Side-chain swaps in a minibinder for a DUF2383 protein

The starting design is a 68-residue minibinder that lays two helices against a mostly helical patch of its target, a DUF2383 domain-containing protein from Pirellulaceae. All structures and binding effects here are computed, not measured.

Target: MSLETKTKLTAETLSIVQELVKINVDSRDTFLELADVTGNASVAIMFRELAGERNRNVAELESLMNFNREKPDESASVAATYHRILIGLRSALGAGTATMLNEAESAEQKIQDKYEEVLKREPGSAVSDILHRQYGAVRAAHERVRAIRDAHRRAS

Starting design: SLSEEELEELIFSLVAEFIELLAIRAEAARRGEDGDEEEEIDRALDRIYERMQRLVDELEEAEAARNQ

Predicted starting complex, target first:
Amino acid sequence: MSLETKTKLTAETLSIVQELVKINVDSRDTFLELADVTGNASVAIMFRELAGERNRNVAELESLMNFNREKPDESASVAATYHRILIGLRSALGAGTATMLNEAESAEQKIQDKYEEVLKREPGSAVSDILHRQYGAVRAAHERVRAIRDAHRRAS
Amino acid sequence: SLSEEELEELIFSLVAEFIELLAIRAEAARRGEDGDEEEEIDRALDRIYERMQRLVDELEEAEAARNQ
């Protein structure tokens, strides 16, 4: 059993932190694109707020990597890049706020699933307190997106 | 099933086609024509978009499998 601290993380924990850097960057950039294309002002503001939350997660995770002398990799995959391009193209078709809320909900499910996966894979790491708090915020954001989508559909 | 390279080539081609059709649609709207041409273009745009979305999802799955 190896002794782990926040400044001496195992390779497996560092790999998990790096995985979460990438998906939080992807989530941030997705919310920024959604905010740019969404015509409903209050929904666009919510998307920008959620992008800010993801960016704070990124900063925290990167601090952990920097404490461990590792350089974070924020590069997007080709698929993640195309997902954002498609959001912009969907907007050009005249897609409305309901469509953008559905896209947001789908993206939130993906990041929530990633947190659940990594917490199950390594449930007692030295960063577990940080990851559980971030997971809680991700779950809350997902619930907020669903609630706004549902309220928007009732008002239509 | 298609390789990542084949998926990327198809997605790129479909994005280019979609953008070209958007330009054609914009020109038709500027001319102020009947809605028939615009409706036909819109149906084509929808079909291409759906296919792009499925291919991007497939690429994402292939990328995930490569990282296993």

The binder's first helix meets target V78, Y82, L89 and L93, while its second runs from target L93 past L86 and H83 to S77. Swaps always name binder residues. Each variant is compared with the parent sequence, the best design so far, which stays in place unless a variant betters it.

1. Q: Binder F18 rests on target L89 and L93, and binder E63 hydrogen-bonds to target S77 and the backbone of V78 and A79. What does F18I/E63K do? A: It is predicted to impair binding severely, and no reliable placement emerges. Shrinking a hydrophobic contact and putting a positive charge beside backbone NH groups could each contribute.

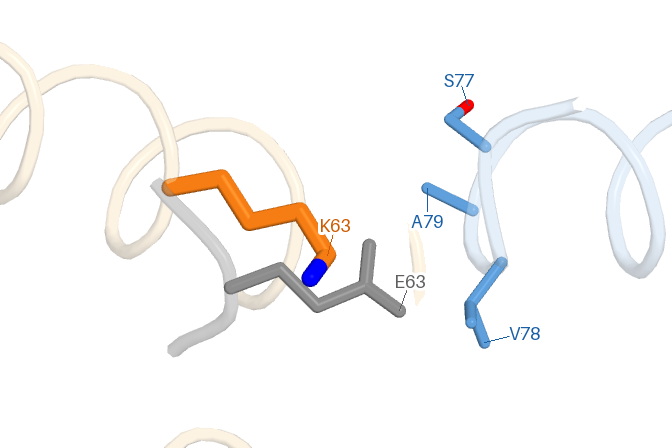
E63K beside target S77, V78 and A79, with the old side chain gray, the new one orange and target residues blue. Dashes in these pictures mark polar contacts in a single prediction; the discussion ignores those that don't recur across predictions.

2. Q: Binder Y49 touches target L86 and R90 and hydrogen-bonds to the L86 backbone. How does Y49V/E63I fare, changing it along with the hydrogen-bonding E63? A: Predicted affinity is about the same. V49 still meets target R90, while I63 only grazes V78. New contacts, from binder E8 to target Y82 and binder M52 to target L89, may offset the lost bonds.

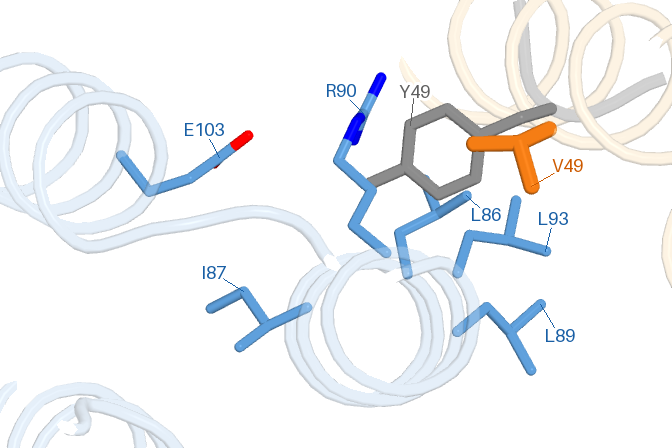
Y49V with target L86, R90 and neighbours.

3. Q: What follows from L22R/Y49H, where L22 brushes target A92 and Y49 lies against target L86 and R90? A: A large predicted loss. R22 hydrogen-bonds to the target's A92 backbone, and H49 keeps the backbone bond while adding one to target R90. These contacts do not explain the result.

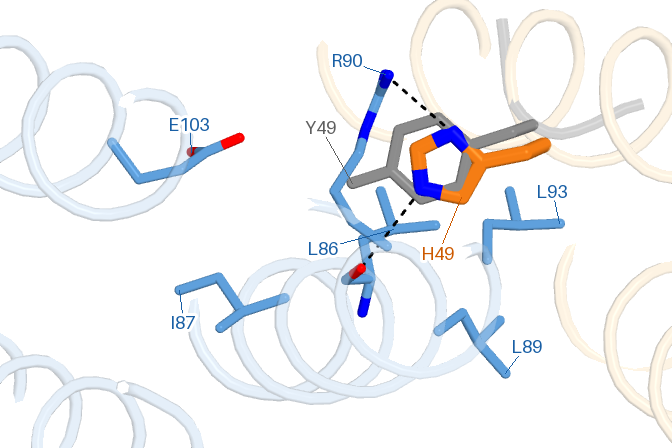
Y49H near target L86, L89, R90 and L93.

4. Q: Binder I11 leans on target Y82. What happens when it changes along with Y49, which covers target L86, in I11H/Y49M? A: The modelled interface deteriorates sharply. H11 still meets Y82, but M49 makes no backbone bond, and binder E60 loses its bond to target H83. A more polar residue may suit the Y82 ring poorly.

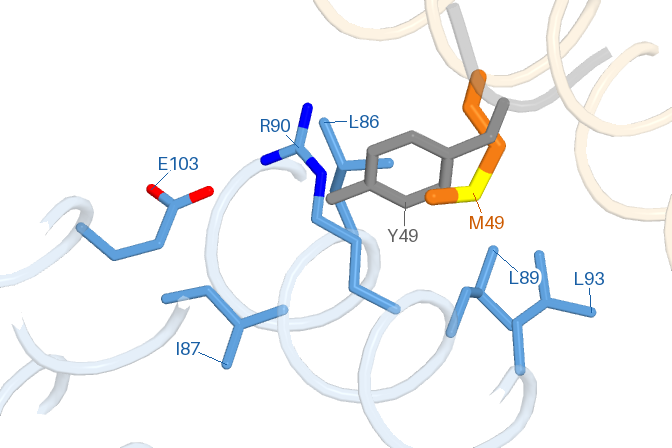
Y49M among target L86, L89 and R90.

5. Q: Binder L45 contacts target L93, and binder L59 contacts target V78 and A79. How does L45I/L59Y compare? A: Predicted affinity is much lower, and the binder's position becomes uncertain. Both sites may depend on leucine's shape, since isoleucine branches closer to the backbone and tyrosine needs more room.

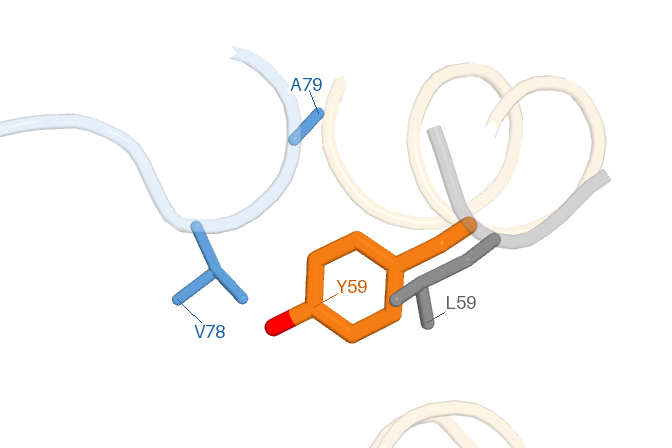
L59Y beside target V78 and A79.

6. Q: With F18 against target L89 and L93, and L22 at the edge of target A92, what does F18Q/L22I bring? A: A steep predicted loss, with no dependable bound arrangement. A polar glutamine is plausibly a poor substitute for an aromatic ring against leucines, though L22I may contribute.

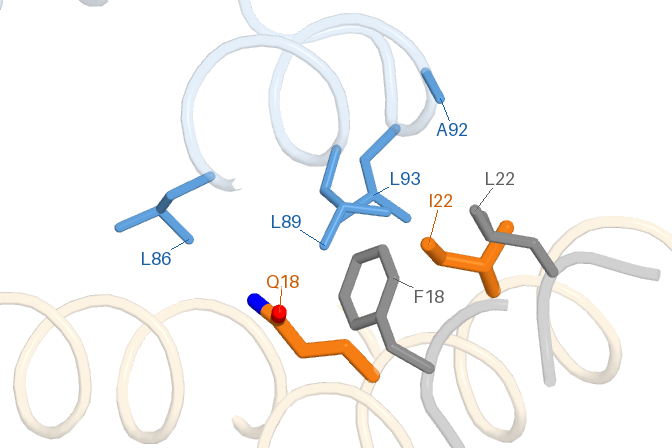
F18Q/L22I with target L86, L89, A92 and L93.

7. Q: Y49F/V56I removes the hydroxyl that bonds to the target's L86 backbone and enlarges a valine lying on target A79, Y82 and H83. What results? A: Predicted binding is essentially unchanged. F49 retains target L86 and R90, and I56 additionally reaches L86. Preserved hydrophobic contact seems sufficient here.

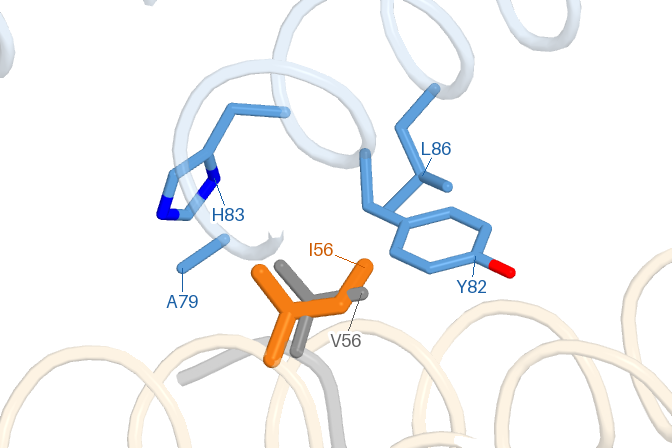
V56I among target A79, Y82, H83 and L86.

8. Q: What about V56T/E63D, which alters the valine on target A79, Y82 and H83 and the glutamate bonded to target S77? A: It is predicted to impair binding greatly, leaving the placement unresolved. Threonine brings a hydroxyl into a largely nonpolar contact, and aspartate may fall short of glutamate's partners.

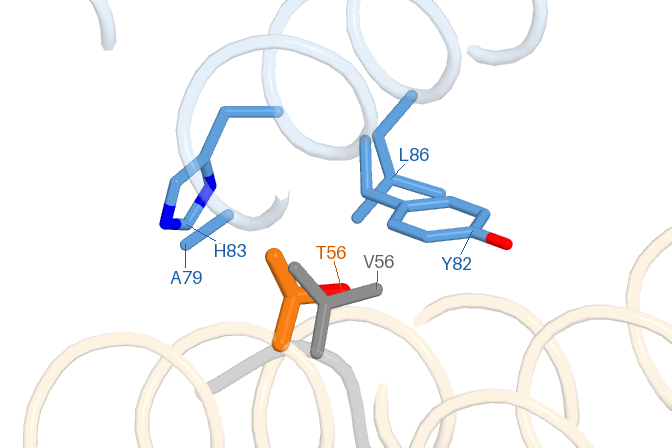
V56T with target A79, Y82, H83 and L86.

9. Q: Binder E8 touches target V78, while binder F12 skims target Y82. Does E8Q/F12M matter? A: The modelled interface holds about level. Both new residues contact Y82, but binder E60 and E63 lose their bonds to target H83 and S77, respectively. The changes may cancel.

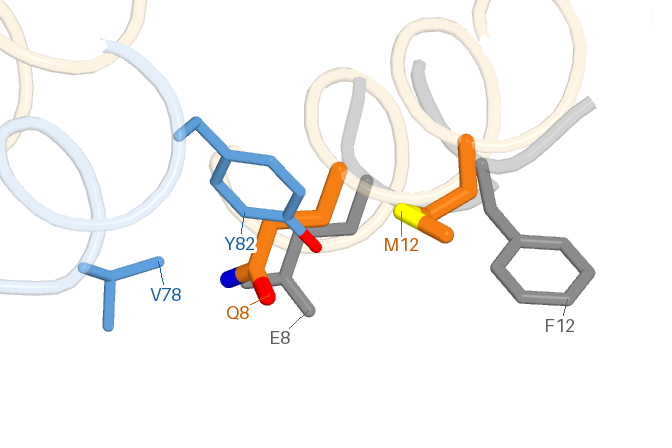
E8Q/F12M near target V78 and Y82.

10. Q: I11V/L45T shortens the side chains facing target Y82 and L93, respectively. What is the effect? A: Predicted affinity is lower. Both contacts persist, but the smaller residues probably cover less hydrophobic surface, and threonine adds polarity next to a leucine.

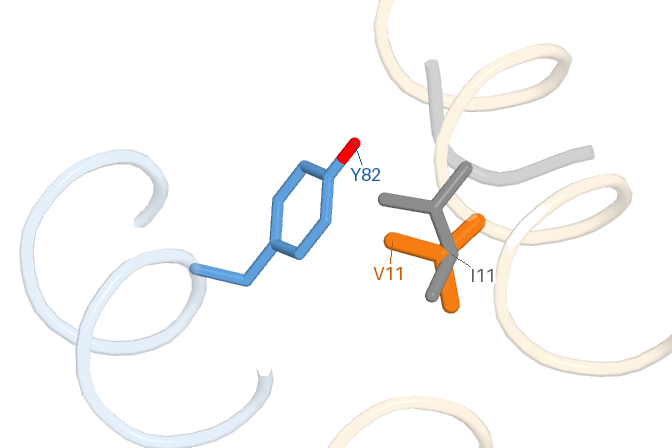
I11V against target Y82.

11. Q: How does F12S/V56R fare, given F12's faint contact with target Y82 and V56's seat on target A79, Y82 and H83? A: The modelled interface deteriorates badly. R56 keeps those neighbours but brings positive charge close to target K110, and binder E60 loses its bond to target H83. Repulsion is a likely factor, though F12S is not tested alone.

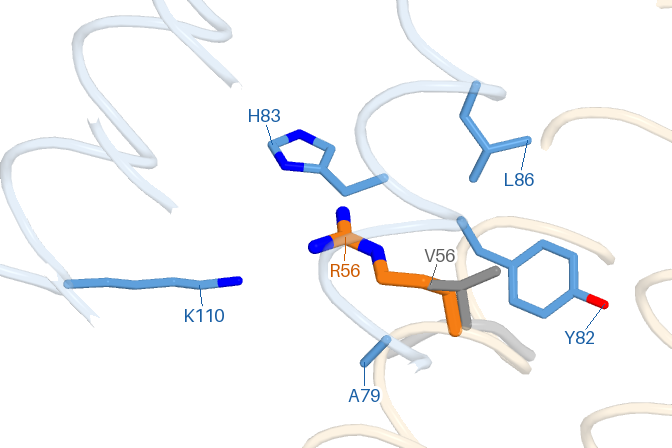
V56R with target A79, Y82, H83, L86 and K110.

12. Q: Binder I11 meets target Y82, and binder F18 meets target L89 and L93. What comes of I11E/F18V? A: A large predicted loss, without a trustworthy docking position. Adding charge at one hydrophobic contact and removing bulk at another probably undermines the first helix's fit.

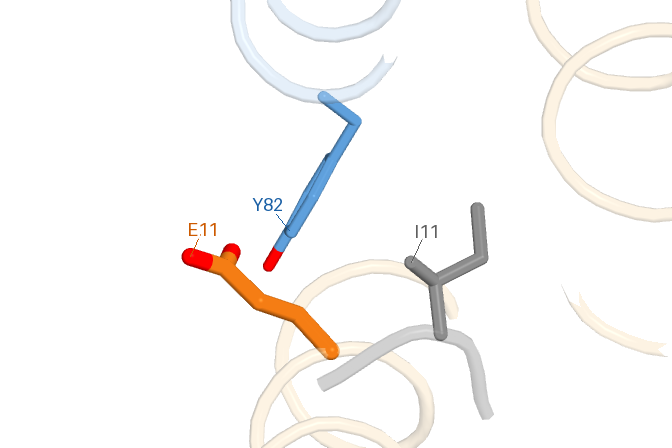
I11E beside target Y82, with the variant laid onto the parent's pose.

13. Q: Binder L59 covers target V78 and A79, while binder E60 hydrogen-bonds to target H83 and forms a salt bridge with K110. What does L59G/E60Q do? A: Predicted affinity falls far, and the binding geometry is uncertain. Glycine removes a side chain and tends to destabilize helices, while neutral glutamine cannot form a salt bridge; either could matter.

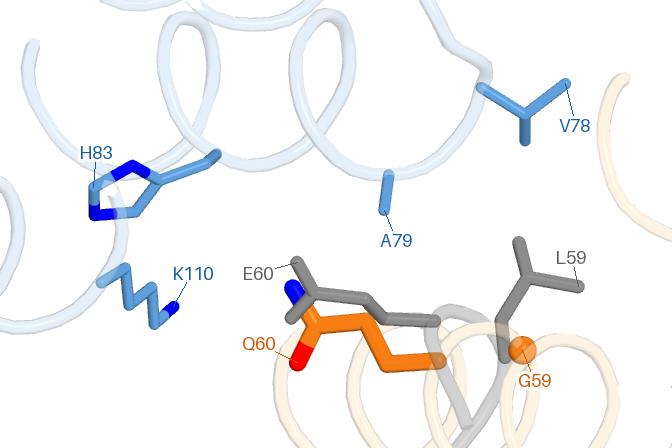
L59G/E60Q near target V78, A79, H83 and K110.

14. Q: What is the result of M52V/E63Y, where M52 lies on target L86 and E63 bonds to target S77, V78 and A79? A: It is predicted to impair binding heavily, and no convincing complex forms in the model. Valine may not reach L86, and tyrosine may crowd the site glutamate occupied.

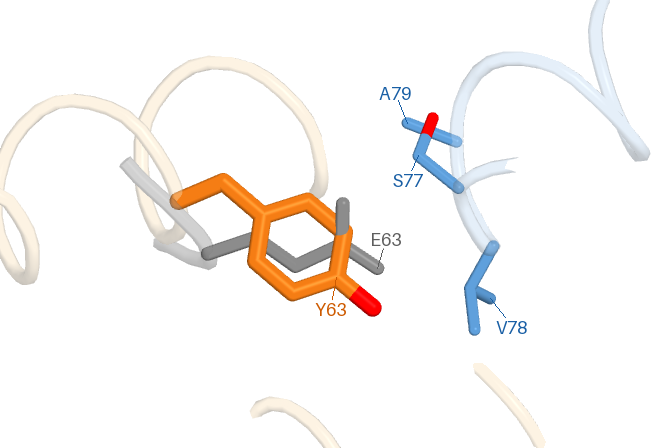
E63Y beside target S77, V78 and A79.

15. Q: E8D/Y49R changes the residue touching target V78 and the one on target L86 and R90. How does it compare? A: There is little predicted change. R49 sits against the like-charged target R90, but D8 hydrogen-bonds to target Y82 and binder M52 reaches target L89, perhaps compensating.

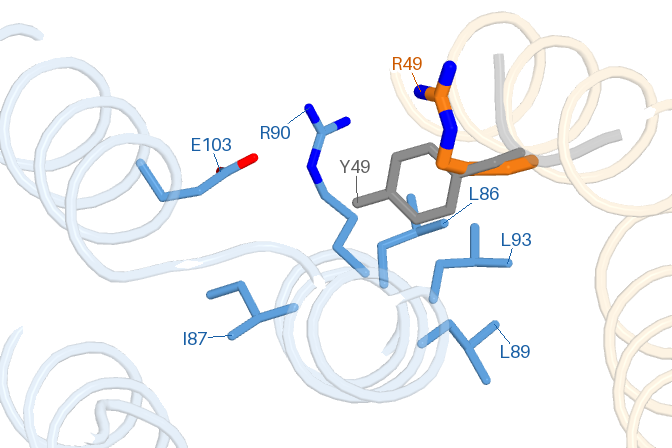
Y49R with target R90 and neighbours.

16. Q: Binder D42 has no lasting target contact, and binder D46 only brushes target L93. What does D42Q/D46E do? A: It is predicted to improve binding. Q42 hydrogen-bonds to the target's L93 backbone, E46 rests against L93, and binder R25 gains a bond to the target's A92 backbone. Longer side chains seem to bridge the gap, though their separate shares are unknown. This variant becomes the parent sequence.

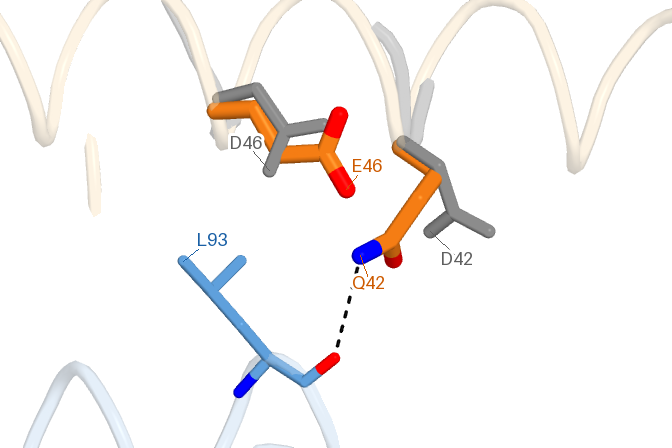
D42Q/D46E around target L93.

17. Q: Binder V15 touches target Y82, and binder E63 bonds to target S77, V78 and A79. What follows from V15I/E63Q? A: A predicted loss. I15 additionally reaches target L89, but Q63 keeps only the A79 backbone bond, and binder L59 leaves target V78. A looser fit at this end may outweigh the added contact.

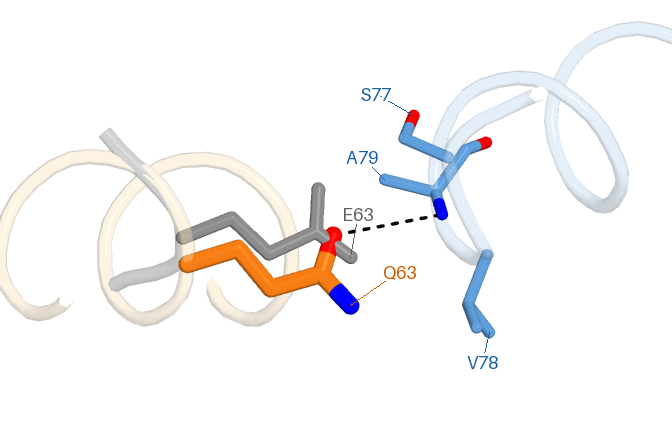
Close-up of E63Q with target S77, V78 and A79.

18. Q: Neither I19 nor A64 of the binder touches the target steadily. Does I19K/A64D make a difference? A: The modelled interface improves. K19 lies against target L89, probably using its long hydrocarbon stem, while D64 stays out of contact. The gain cannot be assigned to either swap alone. Both join the parent sequence.

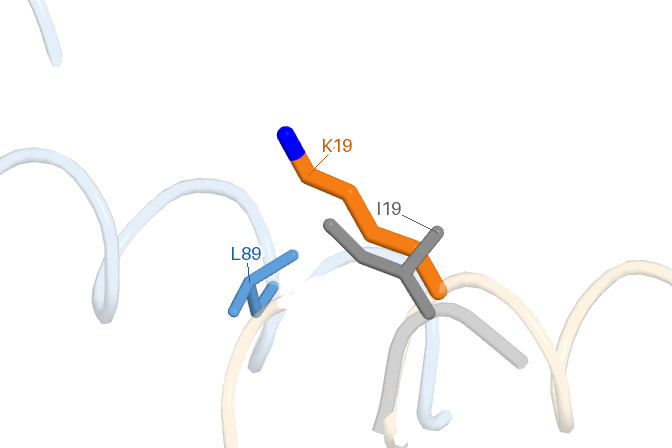
I19K beside target L89.

19. Q: Binder E60 engages target A79, H83 and K110, and binder E63 engages target S77, V78 and A79. How does E60L/E63D fare? A: Predicted affinity is much lower. L60 touches target V78 and A79, D63 merely grazes V78, and binder K19 and M52 slip off target L89 and L86. Hydrophobic contact apparently cannot replace the combined loss of hydrogen bonds and salt bridge.

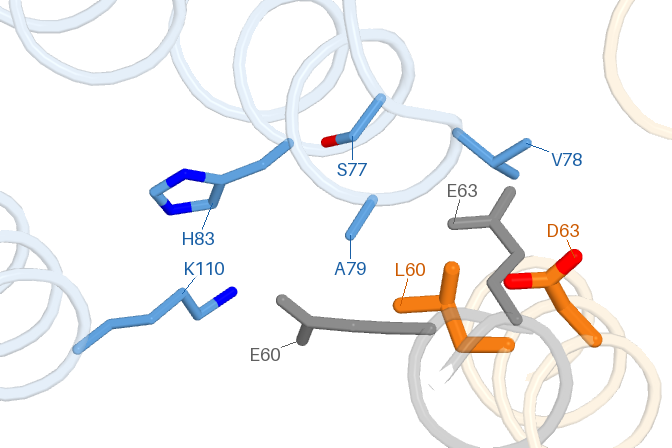
E60L/E63D with target S77, V78, A79, H83 and K110.

The best design is variant 18, carrying I19K/D42Q/D46E/A64D. Its interface is confidently modelled, and its predicted binding is far better than the starting design's.

Final design: SLSEEELEELIFSLVAEFKELLAIRAEAARRGEDGDEEEEIQRALERIYERMQRLVDELEEAEDARNQ

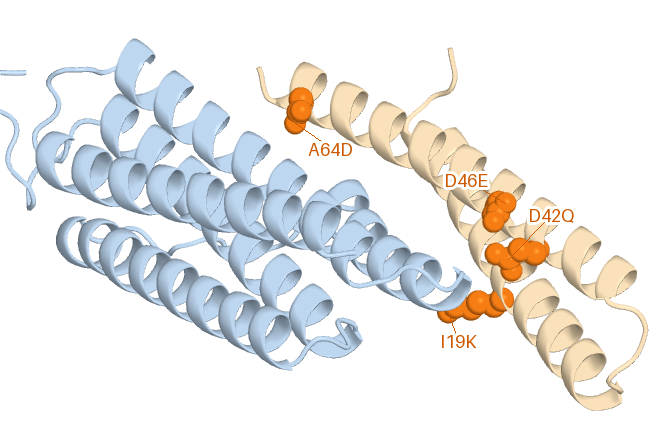
The final complex, with the target pale blue, the binder pale orange and side chains that differ from the start as orange spheres.

What does this target want? Swaps come in pairs, so single-position lessons are inferences. The predictions favor a hydrophobic strip: binder I11 and V15 on target Y82, F18 and L45 on target L93, M52 on target L86, valine or isoleucine at binder position 56, and L59 on target V78 and A79. Binder positions 8 and 49 are more flexible, although histidine and methionine at 49 appear in variants with large predicted losses.

At one end, the predictions favor glutamate at binder 60, facing target H83 and K110, and at 63, facing target S77 and the adjoining backbone, though one variant tolerates isoleucine at 63. At the other, they favor long polar side chains, binder K19, R25, Q42 and E46, reaching target L89, A92 and L93. They argue against shrinking the hydrophobic residues at binder 11, 18, 45, 52 and 59, adding polarity at 11, 18, 45 or 56, shortening E63 to aspartate, and placing positive charge near target K110.